# Nanobody designs against a DUF3107 domain-containing protein

Our target was a DUF3107 domain-containing protein from an Acidimicrobiia bacterium.

Target sequence: MHVRIGVVQSQKEIEVELDPNSSVKSVKRSISSDLSSGKVLWLTDSKGREVGVLASSVAYVELDPSASGRSIGFGG

Starting nanobody, numbered sequentially along the chain: QVQLVESGGGLVQAGGSLRLSCAASGFTSSNPSIHWYRQAPGKEREWVAAILVFFDWIHYADSVKGRFTISRDNAKNTVYLQMNSLKPEDTAVYYCNVYAKKKSKDFQHYWGQGTQVTVSS

This is the structural model for those sequences.
């Protein structure tokens, strides 16, 4: 699963690849909770590394559950 | 085609209120991120507020916090900006903006035509 985060008043986009078994429902809930806290949006990538983005900096968040950087070729 | 239509602008005295609407259509995703921007004459376009529809999360610029409230009608794909305690410095053309695209890696900005808000002292 890929998560893309846009930053307000910037052309920067932060892309994080999550575990491909990640649930859209659980990821949405975690992101929603972090955004509601107003502090830091935390994501853990597929290698266990943590990525933090200030909630106040977030312009948009896109979840793409079909995106996978680990497959070579297309499973149809 | 993505279409954005702003409405609700007008002339109001300082301290007054207005409610802006942004009707969005033509998205392939039901969960766009919708923003309000404003541009005063001779100034750069300034970000005002956002709603991240997928997360039901709302975020404001410091200059409008506590005075402006963004809300959404999920059934109508319409976002509202309730503007209270208006000040002359809020005078601007207000634009609705959407980050959206069919492909997950390619976001584009879609802009409405804008609606004029004028706050007299």
């Amino acid at each position: 699963m890929h998560v893309r985060i846009g930053v307000v008043q910037s052309q920067k986009e932060i892309e994080v690849e999550l575990d491909p078994n990640s649930s859209v429902k659980s990821v949405k809930r975690s992101i929603s909770s972090d955004l509601s806290s107003g502090k830091v949006l935390w994501l853990t990538d597929s290698k266990g590394r943590e990525v933090g983005v200030l909630a106040s900096s977030v312009a948009y968040v896109e979840l793409d559950p079909s995106a996978s950087g680990r497959s070579i070729g297309f499973g149809g | 085609q993505v279409q954005l239509v702003e409405s609700g602008g007008g002339l109001v005295q300082a301290g007054g209120s207005l409610r802006l609407s942004c009707a969005a259509s033509g998205f392939t995703s039901s969960n766009p991120s919708i923003h309000w921007y404003r541009q005063a004459p001779g100034k750069e376009r300034e970000w005002v507020a956002a709603i991240l529809v997928f997360f039901d999360w709302i975020h404001y610029a410091d200059s409008v916090k506590g005075r402006f409230t963004i809300s959404r009608d999920n059934a109508k794909n319409t976002v509202y900006l309730q503007m209270n305690s208006l000040k002359p410095e809020d005078t601007a053309v207000y634009y609705c903006n959407v980050y959206a695209k069919k492909k997950s890696k390619d976001f584009q900005h879609y802009w409405g035509q804008g609606t004029q808000v004028t706050v007299s002292s």

Every structure and binding outcome here was computed, and nothing was measured.

## Trp57→Ile and Tyr99→Val

With Trp57→Ile in the nanobody's CDR2 and Tyr99→Val in CDR3, predicted affinity diminished versus the starting sequence. Two aromatic side chains had become smaller, branched ones. Neither design had a reliable pose, so contacts could not tell us why the mutant suffered, and we stayed with the start.

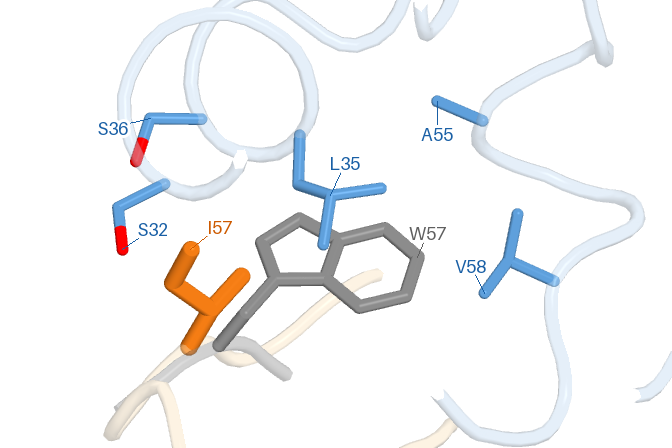
Trp57→Ile near target Leu35, Ala55 and Val58, with the old side chain gray, the new one orange and target residues blue. These views use one predicted model apiece and draw its polar contacts as dashes; the description keeps to bonds found in a majority of the models.

## Phe54→Tyr and Ser104→Asn

The consequence of Phe54→Tyr in CDR2 and Ser104→Asn in CDR3 was stronger predicted binding. Now we had a credible pose. Tyr54 rested against target Lys28 and Leu63 and hydrogen-bonded to Lys28 through its own backbone, while Asn104 made no consistent contact. Tyr54 was the likelier contributor, but neither replacement was tested alone. This mutant became the parent sequence, the one we built on.

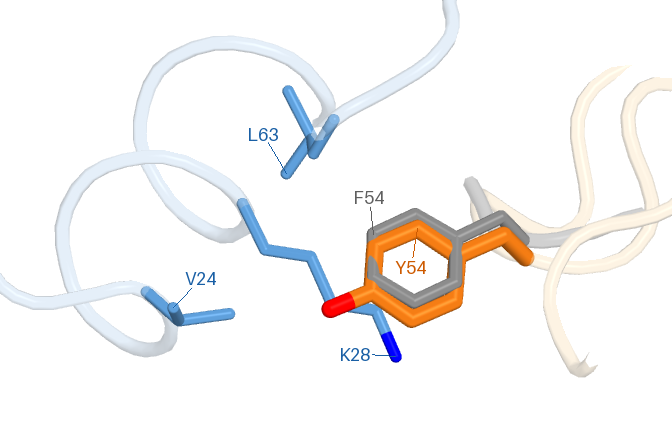
Phe54→Tyr with target Val24, Lys28 and Leu63.

## Leu52→Phe

Relative to the parent sequence, Leu52→Phe was predicted to bind far worse. This CDR2 leucine had lain against Tyr60 and Val61 on a target strand, and with phenylalanine the pose became uncertain. Both side chains are hydrophobic, so perhaps the larger, rigid ring simply did not fit. We kept leucine.

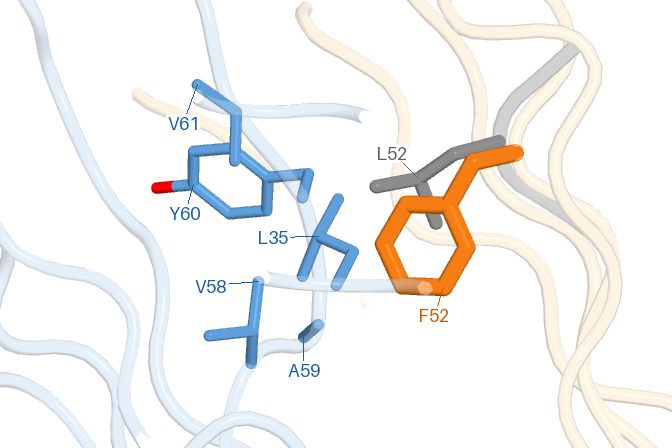
Leu52→Phe with target Ala59, Tyr60 and Val61.

## Phe55→Asp

Phe55→Asp, also in CDR2, was expected to weaken the complex greatly. The ring had nestled between the target's helix, at Lys28, Ile31, Ser32 and Leu35, and its strand, at Val61 and Leu63. The mutant had no dependable pose. Even with a lysine nearby, a short, charged side chain presumably made a poor partner for this largely hydrophobic patch, and Phe55 stayed.

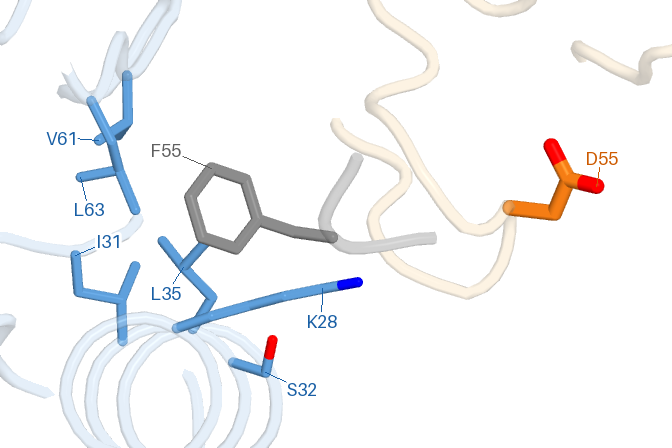
Phe55→Asp, laid onto the parent's pose, with target Lys28, Ile31, Leu35 and Val61.

## Asn31→Asp and Tyr99→Ser

Asn31→Asp in CDR1, together with Tyr99→Ser, yielded a binder predicted to grip the target less firmly. Asn31 had only grazed target Glu62, whereas Tyr99 had hydrogen-bonded to target Glu13 and packed against Tyr60 and Glu62. The mutant could not be placed reliably. Losing the ring could have hurt, as could putting a negative charge beside a glutamate. We kept neither change.

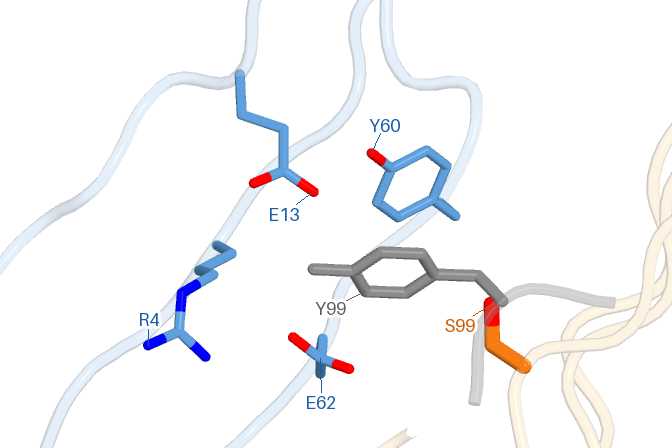
Tyr99→Ser with target Glu13, Tyr60 and Glu62.

## Asn31→Ile

With Asn31→Ile alone, predicted affinity fell below that of the parent sequence, and the pose became doubtful. Asparagine's light touch on target Glu62 hardly explained this. Its polar amide may have suited that neighborhood, or the shape of CDR1, better than a branched hydrocarbon did. Asn31 remained.

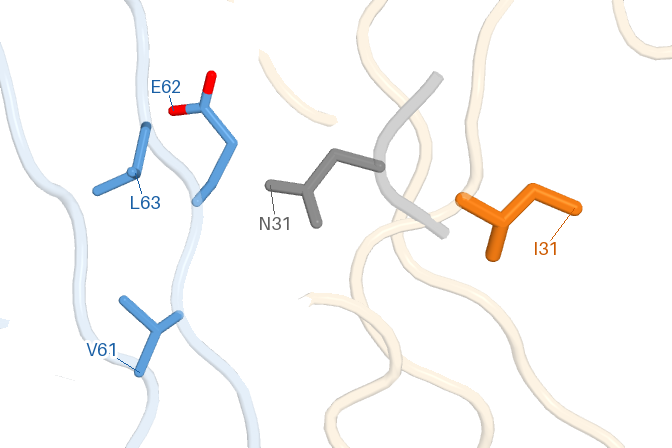
Asn31→Ile, laid onto the parent's pose, with target Val61, Glu62 and Leu63.

## Phe55→Val

The result of Phe55→Val was weakened binding in the prediction. The ring had spanned the target from Ile31 and Leu35 across to Val61 and Leu63, and with valine no clear pose emerged. So being hydrophobic was apparently not enough: valine probably lacked the reach. We again kept phenylalanine.

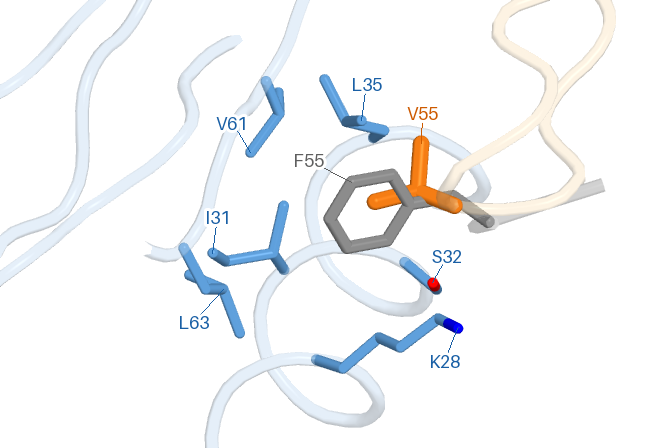
Phe55→Val with target Ile31, Leu35, Val61 and Leu63.

## Trp57→Tyr

Compared with the parent sequence, Trp57→Tyr was predicted to bind better. Tryptophan had packed against target Leu35, Ala55 and Val58, with a hydrogen bond to the backbone of Leu35. Tyrosine kept the packing on Leu35 and Ala55 but bonded to the backbone of Ala55 instead.

The pose shifted too. The nanobody's Ser33 came to rest on target Tyr60, and its Tyr54 lost the backbone bond to Lys28. The gain may therefore have come from reseating the whole binder as much as from the new bond. This mutant became the parent sequence.

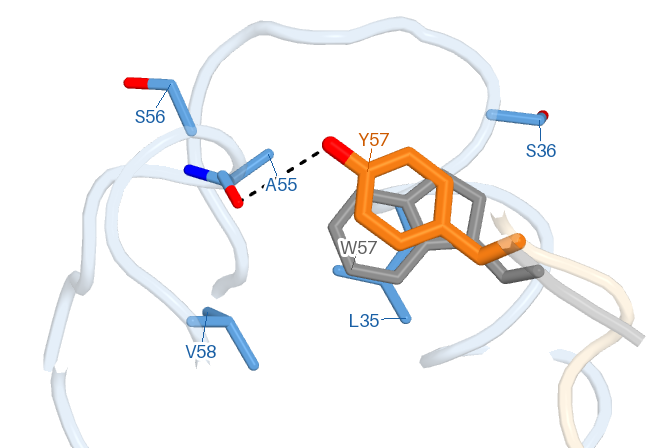
Trp57→Tyr with target Leu35, Ala55 and Val58.

## Ile58→Thr

Ile58→Thr in CDR2 was expected to leave the complex about as strong as before. Neither side chain made lasting contact with the target, which probably explained the tolerance. Elsewhere, the backbones of framework residues Arg45 and Trp47 lost their hydrogen bonds to target Gln9, at no evident cost. With nothing gained, we retained isoleucine.

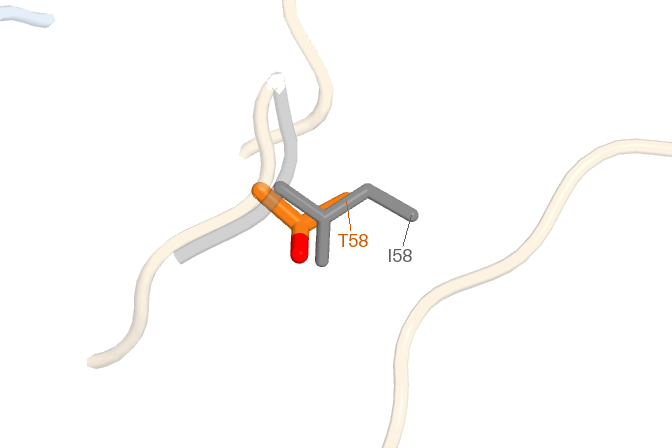
Ile58→Thr, with no target residue close enough to be drawn.

## Asn31→Leu and Phe107→Tyr

Asn31→Leu, paired with Phe107→Tyr in CDR3, gave a binder modelled to hold the target far less firmly. In the parent's shifted pose, Asn31 hydrogen-bonded to the backbone of target Val61, and Phe107 leaned on target Glu62. The mutant had no trustworthy pose. Leucine's side chain cannot form hydrogen bonds, and the added hydroxyl might have been crowded, but we could not separate these effects. Both replacements were dropped.

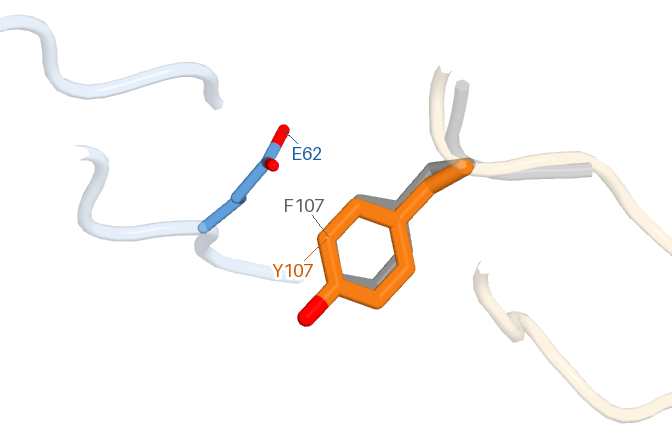
Phe107→Tyr, laid onto the parent's pose, with target Glu62.

## Leu52→Gly

After Leu52→Gly, predicted affinity dropped sharply, and the pose was no longer well defined. Leucine had by then been packing on target Ala59 and Tyr60. Glycine would leave a gap there and could loosen CDR2. Taken with the phenylalanine result, this suggested a space suited to a medium-sized side chain, so Leu52 stayed.

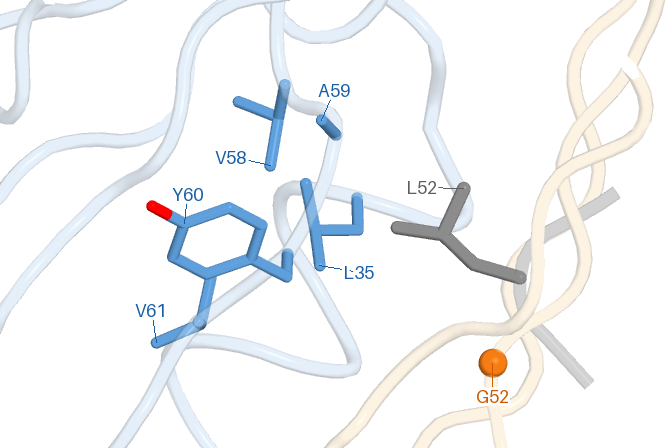
Leu52→Gly with target Ala59, Tyr60 and Val61.

## Leu52→Phe and Tyr99→Phe

The consequence of combining Leu52→Phe with Tyr99→Phe was much weaker predicted binding. Both original residues had touched target Tyr60, with Leu52 also reaching Ala59, and the mutant found no convincing pose. Phe52 alone had already been costly in an earlier parent, so we learned little about the hydroxyl of Tyr99. The parent sequence stood.

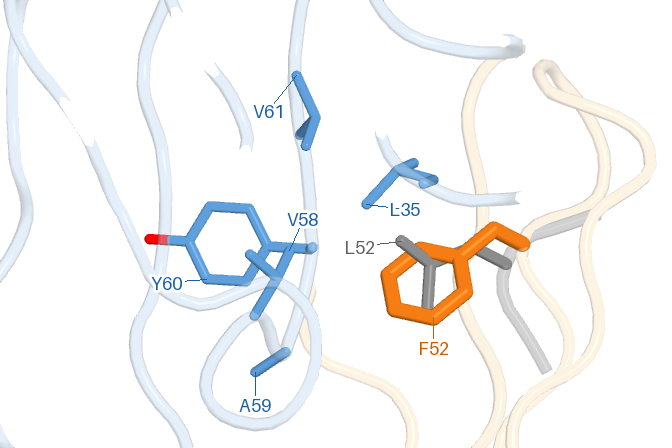
Leu52→Phe with target Val58, Ala59 and Tyr60.

## Phe55→Met

Against the parent sequence, Phe55→Met was computed to bind far worse. Yet methionine still reached target Lys28, Ile31, Leu35 and Val61, giving up only Ser32.

Around it, the contacts rearranged. The nanobody's Tyr54 regained its backbone bond to Lys28, Tyr57 switched its bond from the backbone of Ala55 to that of Leu35, and Lys101 met target Glu62. Meanwhile, its Trp47 and His59 lost hydrogen bonds to target Gln9 and Ser56, respectively. These trades did not obviously explain so large a loss, though a flexible chain may have filled the site less well than a flat ring. We kept Phe55.

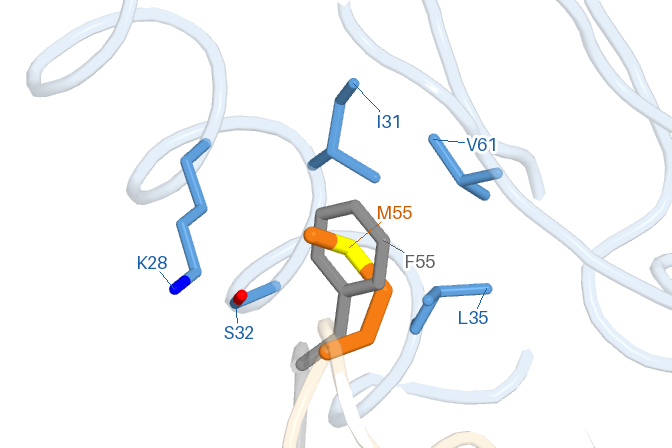
Phe55→Met with target Lys28, Ile31, Ser32, Leu35 and Val61.

## Phe55→Leu

Phe55→Leu was expected to weaken the complex severely. Where phenylalanine had bridged the target's helix and Val61, leucine gave no reliable pose. Aspartate, valine, methionine and leucine had now all fallen short, which suggested that this patch preferred the breadth and rigidity of the ring. The parent was unchanged.

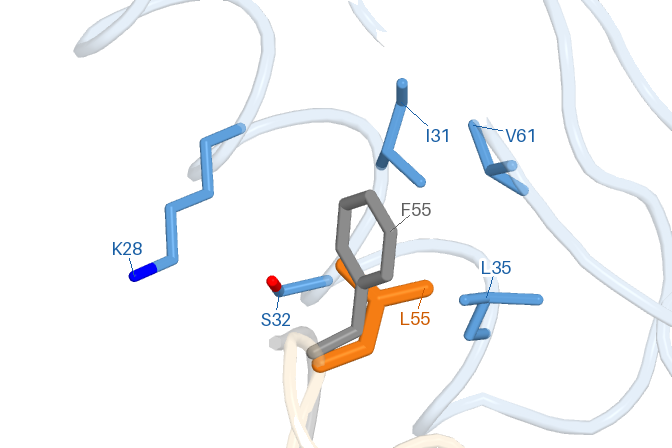
Phe55→Leu, laid onto the parent's pose, with target Ile31, Leu35 and Val61.

## Tyr54→Gln

Tyr54→Gln produced a binder with a far weaker predicted grip. Tyrosine had lain against target Lys28, and with glutamine the placement became uncertain. A lysine offers a long hydrocarbon stem as well as a charge, and a ring may have covered that stem better than a flexible amide could. Tyr54 remained.

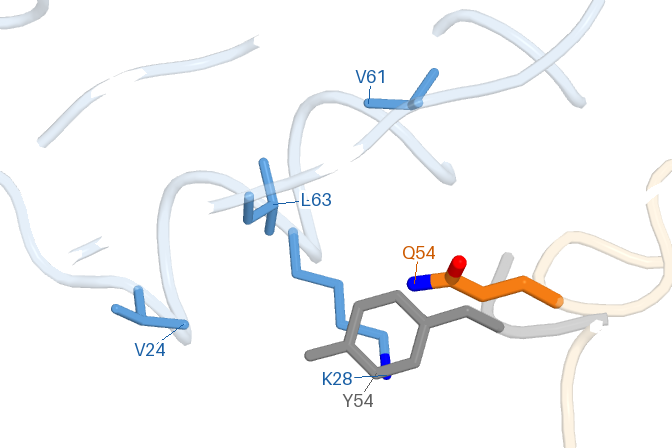
Tyr54→Gln with target Val24, Lys28 and Leu63.

## Tyr57→Leu

With Tyr57→Leu, predicted affinity was greatly diminished, and the pose could no longer be trusted. Tyrosine had both packed against target Leu35 and Ala55 and hydrogen-bonded to the backbone of Ala55. Tryptophan had also managed packing and bonding here, whereas leucine could offer only packing. We inferred a preference for a ring bearing a hydrogen-bond donor, and kept Tyr57.

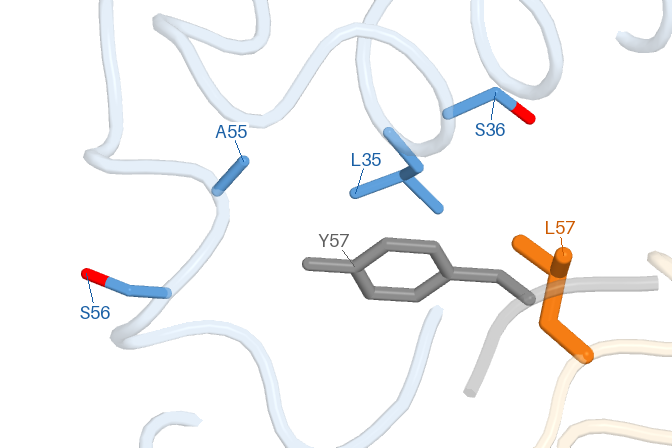
Tyr57→Leu with target Leu35, Ser36, Ala55 and Ser56.

## Tyr54→Ala

The effect of Tyr54→Ala was greatly weakened binding in the model. The pose moved, and in place of the ring's packing on target Lys28, alanine merely brushed Lys28 and Ser32. As with glutamine, the loss of a broad surface against the helix seemed the likely cause. We stayed with tyrosine.

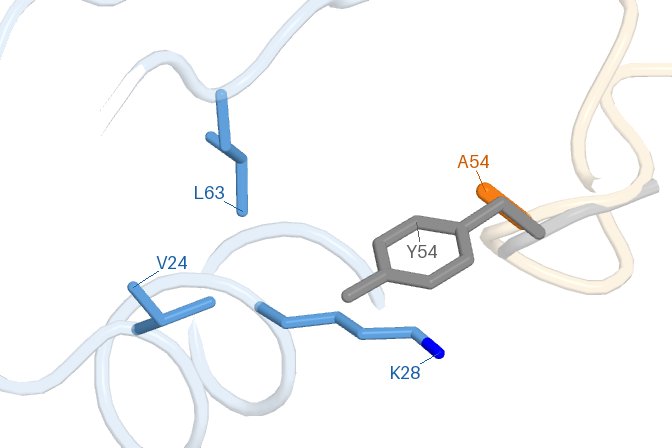
Tyr54→Ala with target Val24, Lys28 and Leu63.

## His109→Trp

Relative to the parent sequence, His109→Trp in CDR3 was predicted to bind far better. Histidine had scarcely reached target Tyr60, but tryptophan packed against both Tyr60 and Ala59. Its larger ring system plausibly covered more of a hydrophobic strand surface already flanked by the nanobody's Leu52 and Tyr99. We carried this replacement forward.

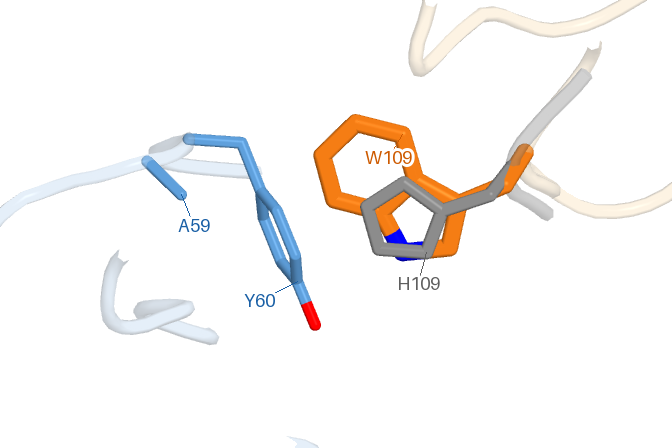
His109→Trp with target Ala59 and Tyr60.

## The final design and what the target wanted

That mutant was the best design overall, with a confidently modelled interface and far stronger predicted binding than the start. It carried Phe54→Tyr, Trp57→Tyr, Ser104→Asn and His109→Trp.

Final sequence: QVQLVESGGGLVQAGGSLRLSCAASGFTSSNPSIHWYRQAPGKEREWVAAILVYFDYIHYADSVKGRFTISRDNAKNTVYLQMNSLKPEDTAVYYCNVYAKKKNKDFQWYWGQGTQVTVSS

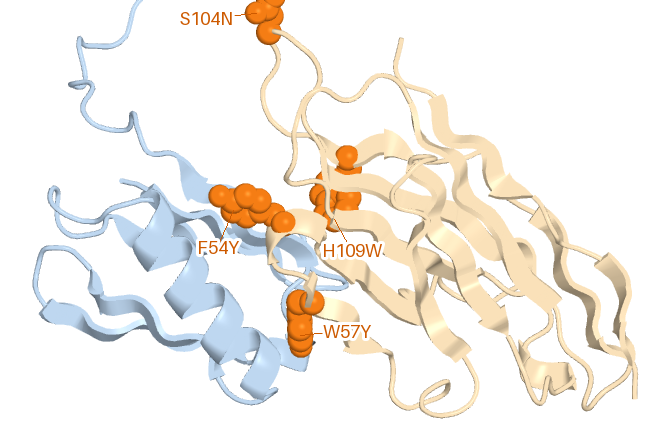
The whole final complex, with the target pale blue, the nanobody pale orange and the side chains that differ from the start as orange spheres.

So what did the predictions favor? On the target's helices, they favored aromatic side chains from CDR2: Tyr54 against Lys28, Phe55 reaching from Ile31 and Leu35 across to Val61, and Tyr57 covering Leu35 and Ala55 while bonding to the backbone.

Along the target's strand, they favored a medium-sized Leu52 and a large Trp109 over Ala59 and Tyr60, and a polar Asn31 bonding to the backbone of Val61. The nanobody's Ser33 and Tyr99 also met Tyr60, and Phe107 met Glu62, though their separate contributions were never isolated. Its His35 and His59 bonded to the target's backbone, and framework Arg45 and Trp47 engaged the loop around Gln9. These histidine and framework positions were never varied.

The predictions argued against giving up the rings at nanobody positions 54, 55 and 57, against either enlarging or removing the side chain of Leu52, and against a hydrophobic residue at 31. Above all, they favored well-fitted rings on the target's hydrophobic surfaces, with polar groups placed to meet its exposed backbone.